# Refining a nanobody against a DUF952 domain protein

The target is a DUF952 domain protein from Basidiomycota.

Target sequence: MSEKQPAPSTINYVYKIVTASSVNPRYTFPRPIPASHVFALSELEANDGFIHLSTAGQLSGTLNRFFKDDPQVVLLKCDYKRLSGWKVVKWEPASNGANFPHLYAQLEGENVESFKDLVKGQGETSWDAALQRARQEGWLQD

Starting nanobody, numbered sequentially along the chain: EVQLVESGGGVVQPGGSLRLSCVASRIIDSGNIRAWYRQTPGNQRDWLATIFFGGQAVYADSVKGRFTVSRDNAKNTVYLQMNSLRPEDTALYYCRDPAYDYWGQGTLVTVSS

In silico complex, binder last:
């Protein structure tokens, strides 16, 4: 019943989708990011008790479902082996049966390898083209 | 193998205050995340507040401004300070570790009108 998906040992990066500060200033963070910076939780994450992360392949579904009306987001890129080596990451099913990485700890600046402002282009009704551009640039990696 | 133990419940008049505690039996789980819930008979548990190891806390709208969660990481203890209590706050209060889905047995708070 579960969808086929990569084993955690084959994943190099996981991503946090952050609401752009232009949409909600609560999610503003310093640039460059201090190692000790603690990223703000959403109300959903506080209620769930974990931070929602995505693989590169999961970003399209998540962005198009939950961020489709946002003109931009920020993606925080995290080295999965370093993150999961000292913070609890569990792969747990979402409502569609696919397993998503859940971080049961604070996300801090030292966990973030780099970030990208992801912007939908003029006339784009989904995130797919923006994600493809990030892959073509070599930034968005599995 | 880890137990969460809530304490500090009791009977209090409307407008009163109580401080609940939640102690974990072992430090080895680090206590990265703790959450408070409450439950009345016949209803699901309602989320109240979550606190992370570094102290970031988030509250449900129903308790914001009246309840404060805090933690003492050296004692592996989290606290729920409840002020301006109302009869509607009468419930069994639970502490949870969401990473391992550990729950305490609960501590009863009764706000008598």
């Amino acid at each position: 019943m579960s969808e086929k998906q990569p084993a955690p040992s084959t994943i190099n990066y996981v991503y946090k989708i952050v609401t752009a500060s232009s949409v909600n200033p609560r999610y503003t963070f310093p640039r460059p990011i201090p190692a000790s910076h603690v990223f703000a939780l959403s109300e959903l994450e506080a209620n769930d008790g974990f931070i929602h992360l995505s693989t590169a392949g999961q970003l399209s579904g998540t962005l198009n479902r939950f961020f489709k009306d946002d003109p931009q987001v920020v993606l925080l890129k995290c080295d999965y082996k370093r993150l999961s080596g000292w913070k609890v990451v569990k792969w747990e099913p979402a409502s569609n049966g696919a397993n998503f990485p859940h971080l049961y700890a604070q996300l801090e600046g030292e966990n973030v390898e780099s970030f990208k402002d992801l912007v939908k282009g003029q006339g784009e009704t989904s995130w797919d083209a923006a994600l493809q551009r990030a892959r073509q640039e070599g930034w968005l990696q599995d | 193998e880890v137990q969460l133990v809530e304490s500090g419940g009791g009977v209090v008049q409307p407008g009163g205050s109580l401080r609940l505690s939640c102690v974990a039996s072992r430090i080895i789980d680090s206590g990265n995340i703790r959450a408070w819930y409450r439950q009345t008979p016949g209803n699901q548990r309602d989320w109240l507040a979550t606190i992370f190891f570094g102290g970031q806390a988030v509250y449900a709208d129903s308790v914001k401004g009246r309840f404060t969660v805090s933690r003492d990481n050296a004692k592996n203890t989290v606290y729920l300070q409840m002020n301006s209590l109302r009869p509607e706050d009468t419930a069994l209060y639970y502490c949870r570790d969401p990473a391992y889905d550990y729950w305490g047995q609960g501590t009863l708070v009764t706000v008598s009108s």

All structures and effects described here are model-based predictions, untested by experiment.

## Step 1

The nanobody receives Ile33→Thr + Tyr100→Arg, in CDR1 and CDR3. The starting design has no reliable placement on the target, so the old contacts are unknown. The variant's affinity is estimated to be lower than that of the start, which remains the current lead. Its placement is also uncertain, leaving the cost of these more polar side chains unexplained.

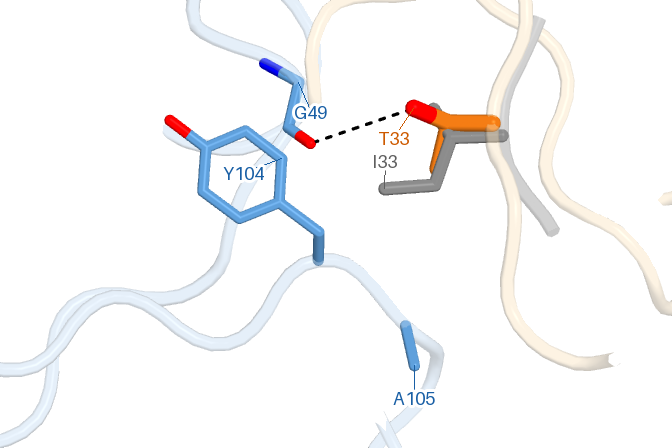
Ile33→Thr, with the old side chain in gray, the new one in orange, and target Gly49, Tyr104 and Ala105 in blue. The close-ups each come from a single predicted structure, whose polar contacts are dashed; the description keeps to bonds found in a majority of the models.

## Step 2

Gly55→Ala + Arg96→Tyr + Pro98→Met changes CDR2 and CDR3 residues whose partners are likewise unknown. Applied to the current lead, the set is predicted to disfavor binding and is dropped. No dependable pose emerges to suggest why.

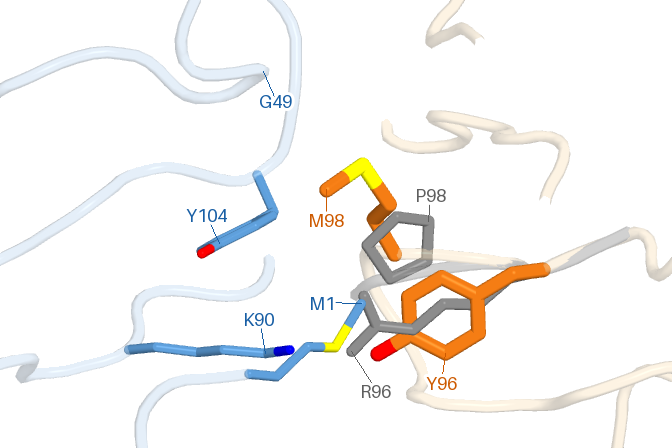
Pro98→Met + Arg96→Tyr with target Gly49, Lys90 and Tyr104, the old binder overlaid on the new pose.

## Step 3

Asp29→Phe + Ile33→Val + Ala99→Phe alters CDR1 and CDR3, again at residues without assignable contacts. Modelled binding after these substitutions is better than that of the current lead, and all three are carried forward.

The nanobody now has a defined pose. Its Phe99 lies against target Val88, Lys90 and Tyr104, and hydrogen-bonds through its backbone to that lysine. Val33 meets target Gly49 and Tyr104, while Phe29 only grazes target Val88. The Phe99 ring plausibly covers nonpolar surface beyond alanine's reach, although its share of the gain is not isolated.

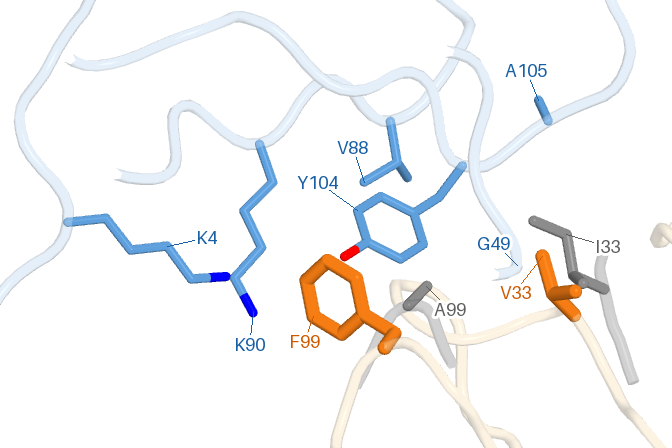
Ala99→Phe + Ile33→Val with target Gly49, Val88, Lys90 and Tyr104.

## Step 4

Gly54→Lys + Pro98→Val replaces a CDR2 glycine that brushes target Gln106 and a CDR3 proline resting on target Gly49. Carrying both, the nanobody is predicted to be a much weaker binder than the current lead, which stands. The pose becomes uncertain. Glycine permits unusual backbone angles and proline restricts them, so either substitution could reshape a loop.

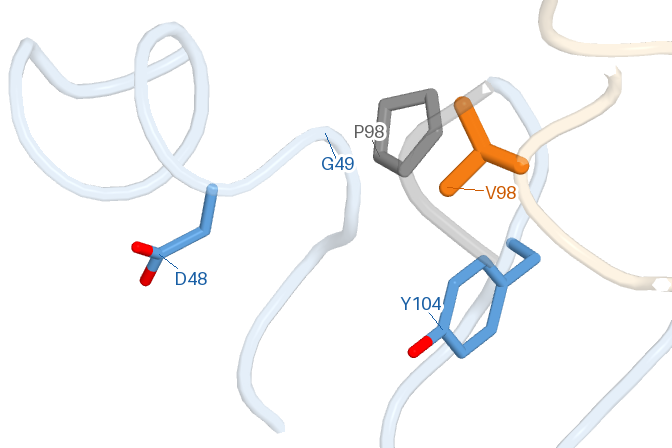
Pro98→Val with target Asp48, Gly49 and Tyr104.

## Step 5

Thr50→Ser + Gly54→Met falls within CDR2. Thr50 touches target Ala46 and hydrogen-bonds to its backbone, while Gly54 skims target Gln106. The pair yields a binder expected to grip far less firmly than the current lead, and is discarded. The new contacts cannot be trusted. Serine keeps the hydroxyl but lacks threonine's methyl, so lost packing is one possibility and strain at position 54 another.

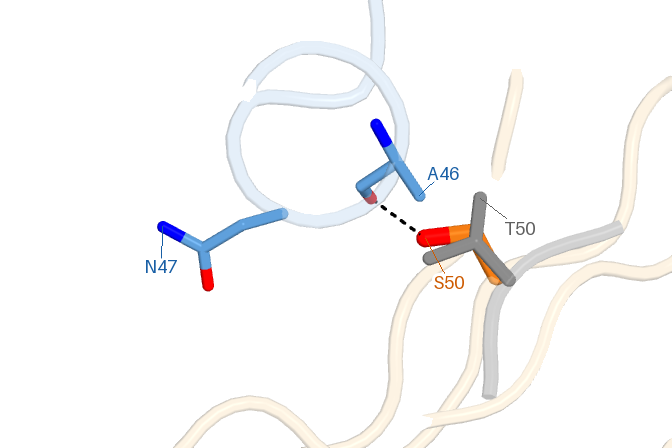
Thr50→Ser with target Ala46 and Asn47.

## Step 6

Phe52→Thr + Phe99→Pro exchanges two aromatic residues. Phe52, in CDR2, sits against target Leu41, Tyr104, Ala105 and Gln106, and Phe99 covers target Val88, Lys90 and Tyr104. What this produces in the model is much weaker binding, so both rings stay. No clear pose remains. The smaller side chains probably bury less surface, and proline also has no backbone NH to donate a hydrogen bond.

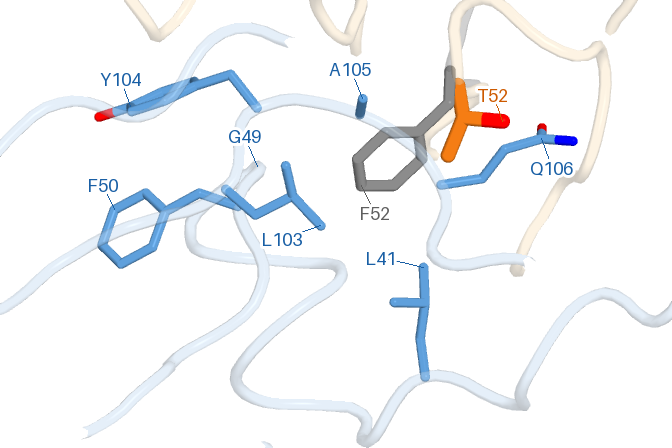
Phe52→Thr, overlaid on the earlier pose, with target Leu41, Tyr104, Ala105 and Gln106.

## Step 7

Gln56→Ser + Arg96→Leu involves CDR2 and CDR3. Gln56 lies along target Val38, Leu41 and Gln106, hydrogen-bonding to the backbone of target Phe39 and, through its own backbone, to target Gln106. Arg96 just reaches target Asn47. The variant's affinity is estimated to be far lower than that of the current lead, which is retained. Its placement is unresolved, but serine is probably too short to reproduce glutamine's contacts.

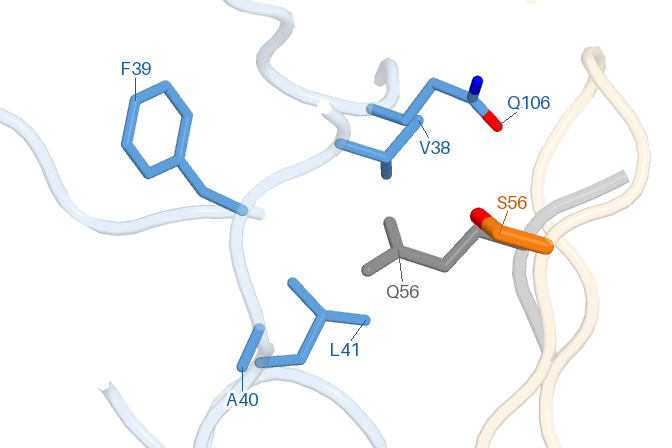
Gln56→Ser, overlaid on the earlier pose, with target Val38, Phe39, Leu41 and Gln106.

## Step 8

Gly54→Asn + Gln56→Asn changes the glycine beside target Gln106 and the glutamine bonded to target Phe39. Applied to the current lead, the pair strongly disfavors computed binding and is set aside. There is no reliable pose. Asparagine offers glutamine's amide on a shorter stem, so reach may matter at position 56, though losing Gly54 could also be responsible.

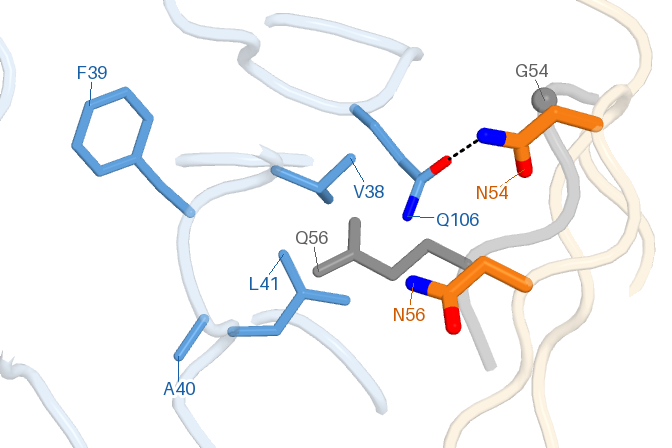
Gln56→Asn + Gly54→Asn with target Val38, Phe39, Leu41 and Gln106.

## Step 9

Val33→Leu + Phe52→Leu alters two residues that both contact target Tyr104. Predicted binding afterwards is far worse than that of the current lead, and neither is kept. The variant cannot be placed with confidence. Both positions remain hydrophobic, which suggests that shape matters: leucine is bulkier than valine and lacks phenylalanine's flat face.

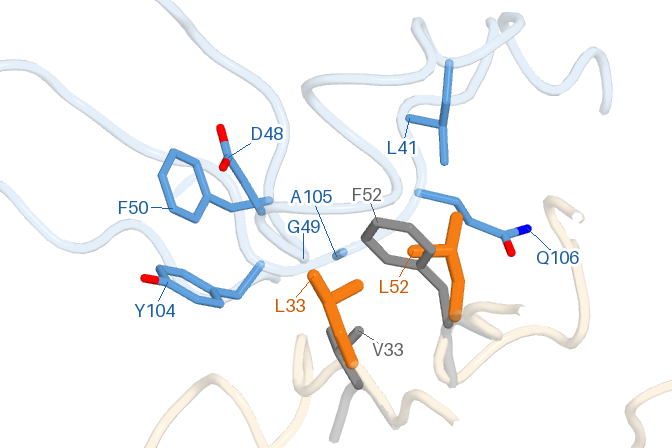
Phe52→Leu + Val33→Leu, overlaid on the earlier pose, with target Leu41, Gly49, Tyr104 and Gln106.

## Step 10

Ser30→Phe + Thr50→Tyr + Phe52→Ser redistributes aromatic rings across CDR1 and CDR2. Ser30 lightly touches target Val88 and Tyr104, Thr50 meets target Ala46, and Phe52 covers the patch around target Leu41 and Ala105. Carrying these, the nanobody is expected to be a far weaker binder, so the current lead holds. Its contacts are uncertain. Tyrosine may crowd position 50, and new rings elsewhere apparently cannot stand in for Phe52.

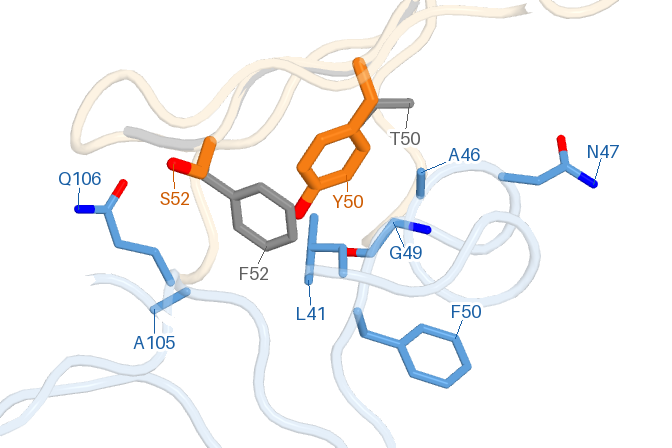
Phe52→Ser + Thr50→Tyr, overlaid on the earlier pose, with target Leu41, Ala46, Ala105 and Gln106.

## Step 11

Val33→Ile + Phe99→Val changes the valine on target Gly49 and Tyr104 and the ring on target Val88, Lys90 and Tyr104. This yields a binder modelled to grip less firmly than the current lead, and it is not adopted. The pose is again ill defined. Valine probably covers too little at position 99, though the return of the original Ile33 may contribute.

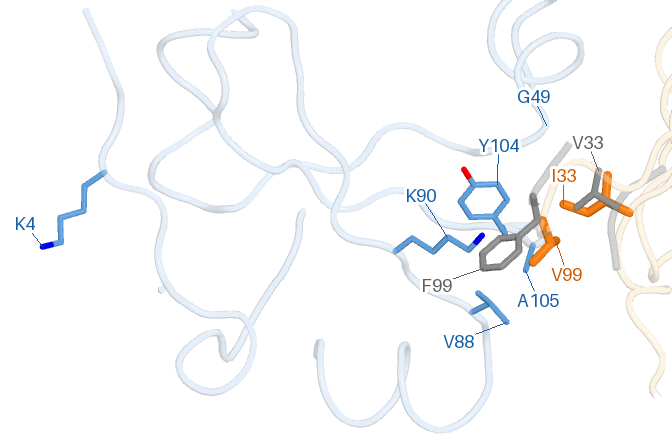
Phe99→Val + Val33→Ile with target Gly49, Val88, Lys90 and Tyr104.

## Step 12

Thr50→Val + Val58→Pro acts on CDR2, where Thr50 hydrogen-bonds to target Ala46 and Val58 rests on target Leu41 and Ala46. What the pair produces is much tighter predicted binding, and the variant becomes the current lead.

Val50 gives up the hydrogen bond but still presses against target Ala46, and Pro58 keeps its predecessor's partners. The nanobody's framework Trp47 now bonds to the backbone of target Ala46. Valine is close to threonine in shape, so it may preserve the fit while leaving that backbone to Trp47.

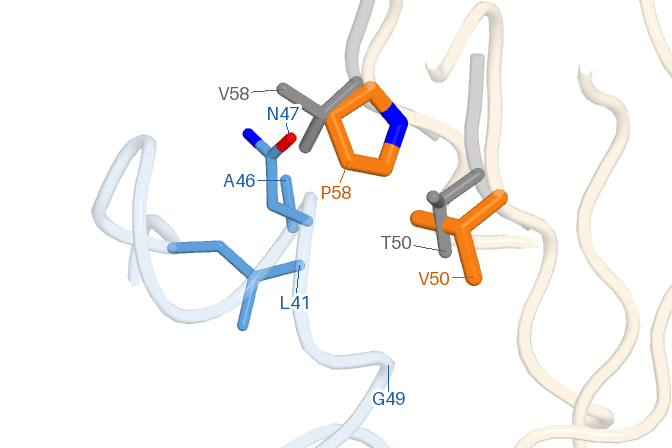
Val58→Pro + Thr50→Val with target Leu41, Ala46 and Asn47.

## Step 13

Val50→Thr + Pro58→Val + Phe99→Ala reverts two residues touching target Ala46 and the one covering target Val88, Lys90 and Tyr104. The variant's affinity is estimated to be far below that of the current lead, which stays.

Thr50 regains its hydrogen bond. Ala99 keeps the backbone bond to target Lys90 and contact with target Tyr104, but loses the ring's other packing. Phe52 also parts from target Tyr104, and Gln56 from target Val38 and Phe39, suggesting a broadly loosened interface.

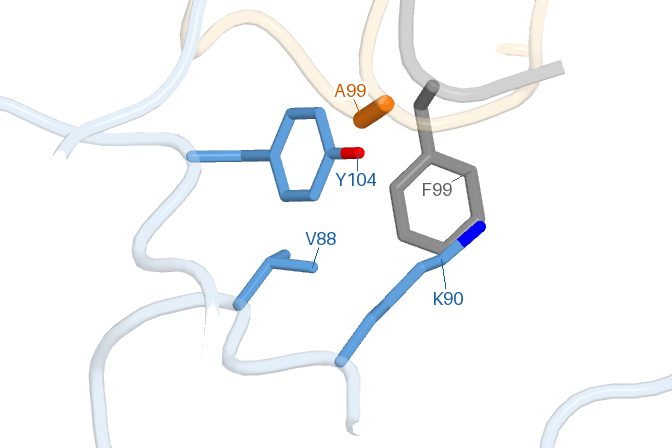
Phe99→Ala with target Val88, Lys90 and Tyr104.

## Step 14

Asn32→Asp + Pro58→Val changes a CDR1 residue that grazes target Val88 and Tyr104, and the proline on target Leu41 and Ala46. Applied to the current lead, the pair is predicted to favor binding and is carried forward.

Asp32 makes no persistent target contact and Val58 has the same partners as proline, so these contacts do not explain the gain. Proline appears dispensable, which points tentatively to Val50 as the useful substitution in step 12.

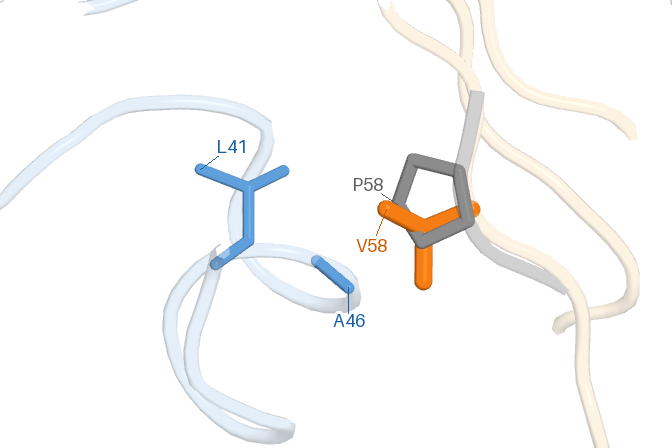
Pro58→Val with target Leu41 and Ala46.

## Step 15

Gly55→Leu + Gln56→Ala + Phe99→Tyr spans CDR2 and CDR3. Gly55 brushes target Gln106, Gln56 bridges target Phe39 and Gln106, and Phe99 now contacts target Lys4 alongside its earlier partners. Computed binding afterwards is far worse than that of the current lead, and the set is dropped.

Leu55 leans on target Gln106, but Ala56 has no lasting contact. Tyr99 preserves the ring's interactions except with target Lys4, while Phe29, Phe52 and Val58 each lose some packing. Removing glutamine's network is a likely cause.

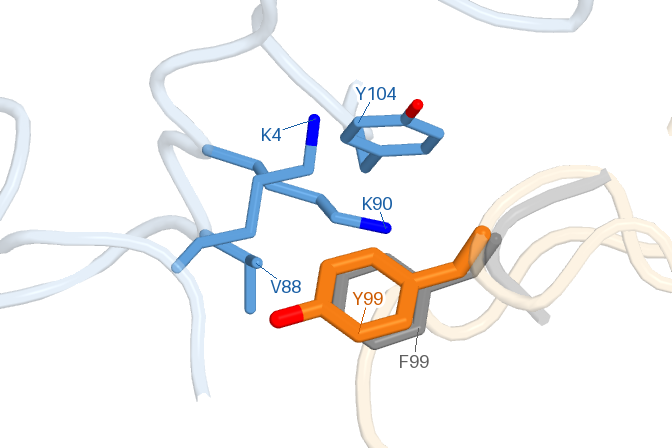
Phe99→Tyr with target Lys4, Val88, Lys90 and Tyr104.

## Step 16

Gly31→Leu + Gln56→Met replaces a CDR1 glycine skimming target Val88 and Tyr104, and the glutamine bonded to target Phe39 and Gln106. Carrying both, the nanobody is predicted to be a much weaker binder, leaving the current lead in place.

Met56 retains glutamine's packing and backbone bond, but not the hydrogen bond to target Phe39, suggesting that length without an amide is insufficient. Leu31 may share the blame: it scarcely reaches target Tyr104, and nearby Phe29 leaves target Val88.

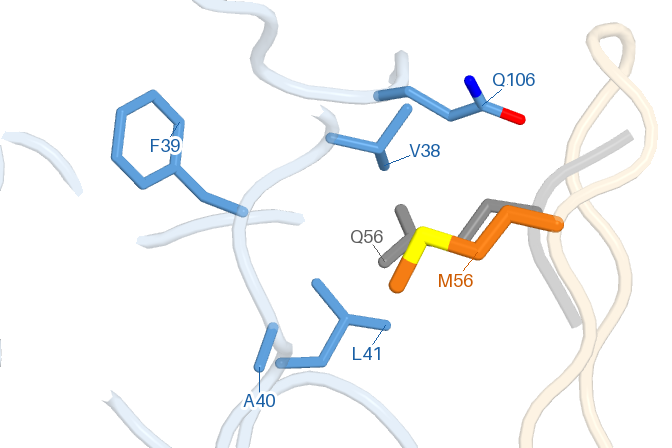
Gln56→Met with target Val38, Phe39, Leu41 and Gln106.

## Step 17

Phe52→Trp + Pro98→Arg + Phe99→Ala alters CDR2 and CDR3. Phe52's patch now includes target Gly49 and Phe50, Pro98 rests on target Gly49, and Phe99 covers the surface around target Val88. The set yields a binder expected to grip far less firmly than the current lead, and is discarded.

The pose shifts. Trp52 and Arg98 hydrogen-bond to the backbones of target Ala46 and Asp48, respectively, but Phe29, Val33, Trp47 and position 99 lose packing. The larger side chains may make their new contacts at the expense of the overall fit.

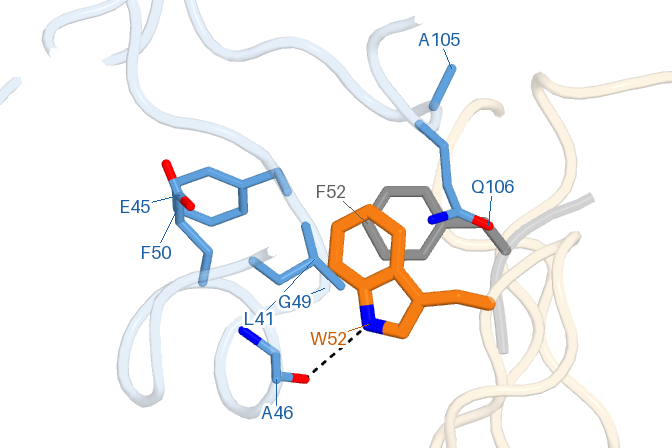
Phe52→Trp with target Leu41, Ala46, Gly49, Phe50 and Gln106.

## Step 18

Gly31→Asp + Phe52→Ile + Phe99→Leu changes the glycine that skims target Tyr104 and both rings lying against it. What this produces in the model is much weaker binding, and the current lead is kept. No trustworthy pose remains. Branched aliphatic side chains may match these patches less well than flat rings, and the new charge could add a penalty.

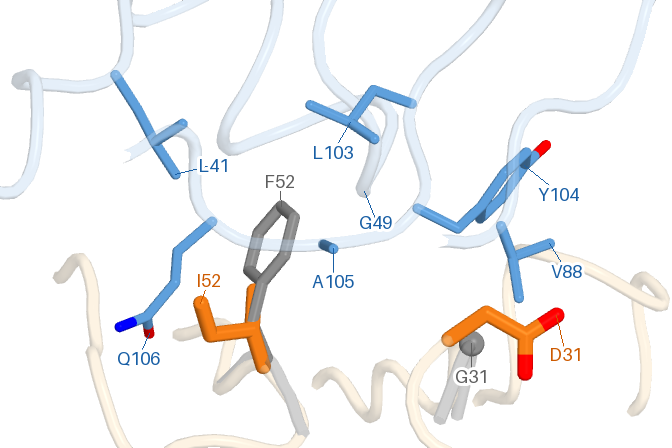
Phe52→Ile + Gly31→Asp, overlaid on the earlier pose, with target Leu41, Val88, Tyr104 and Gln106.

## The resulting design and its lessons

The best design comes from step 14. It differs from the start by Asp29→Phe + Asn32→Asp + Ile33→Val + Thr50→Val + Ala99→Phe and is predicted to bind far better, through a confidently modelled interface.

Final sequence: EVQLVESGGGVVQPGGSLRLSCVASRIIFSGDVRAWYRQTPGNQRDWLAVIFFGGQAVYADSVKGRFTVSRDNAKNTVYLQMNSLRPEDTALYYCRDPFYDYWGQGTLVTVSS

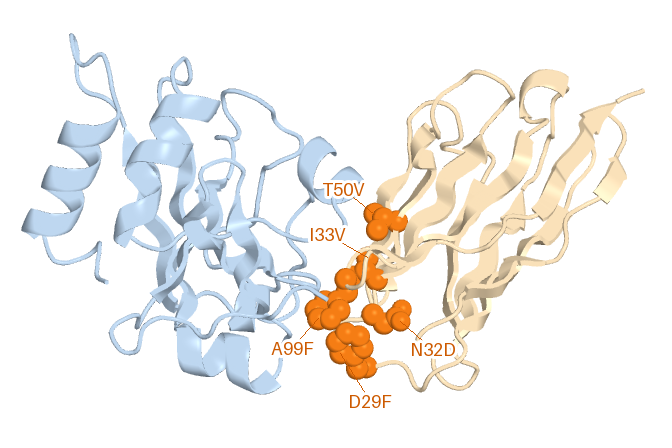
The final complex, with the target in pale blue, the nanobody in pale orange, and side chains that differ from the start as orange spheres.

The predictions favor phenylalanine at nanobody positions 52 and 99. The first covers target Leu41, Gly49, Phe50 and Tyr104 through Gln106, and the second covers target Lys4, Val88, Lys90 and Tyr104. At position 56 they favor glutamine, which combines the length to pack with an amide for the backbone of target Phe39.

Compact nonpolar side chains suit the surrounding nanobody positions: Val33 and Pro98 against target Gly49, and Val50 and valine or proline at 58 against target Ala46. Phe29 adds contact with target Val88, while framework Tyr37 and Trp47 hydrogen-bond to the backbones of target Asn47 and Ala46, respectively.

The predictions discourage shrinking either central ring, enlarging Phe52, shortening Gln56 or removing its amide, and replacing loop glycines 31, 54 and 55. Because every step combines substitutions, these preferences are inferences from the overall pattern.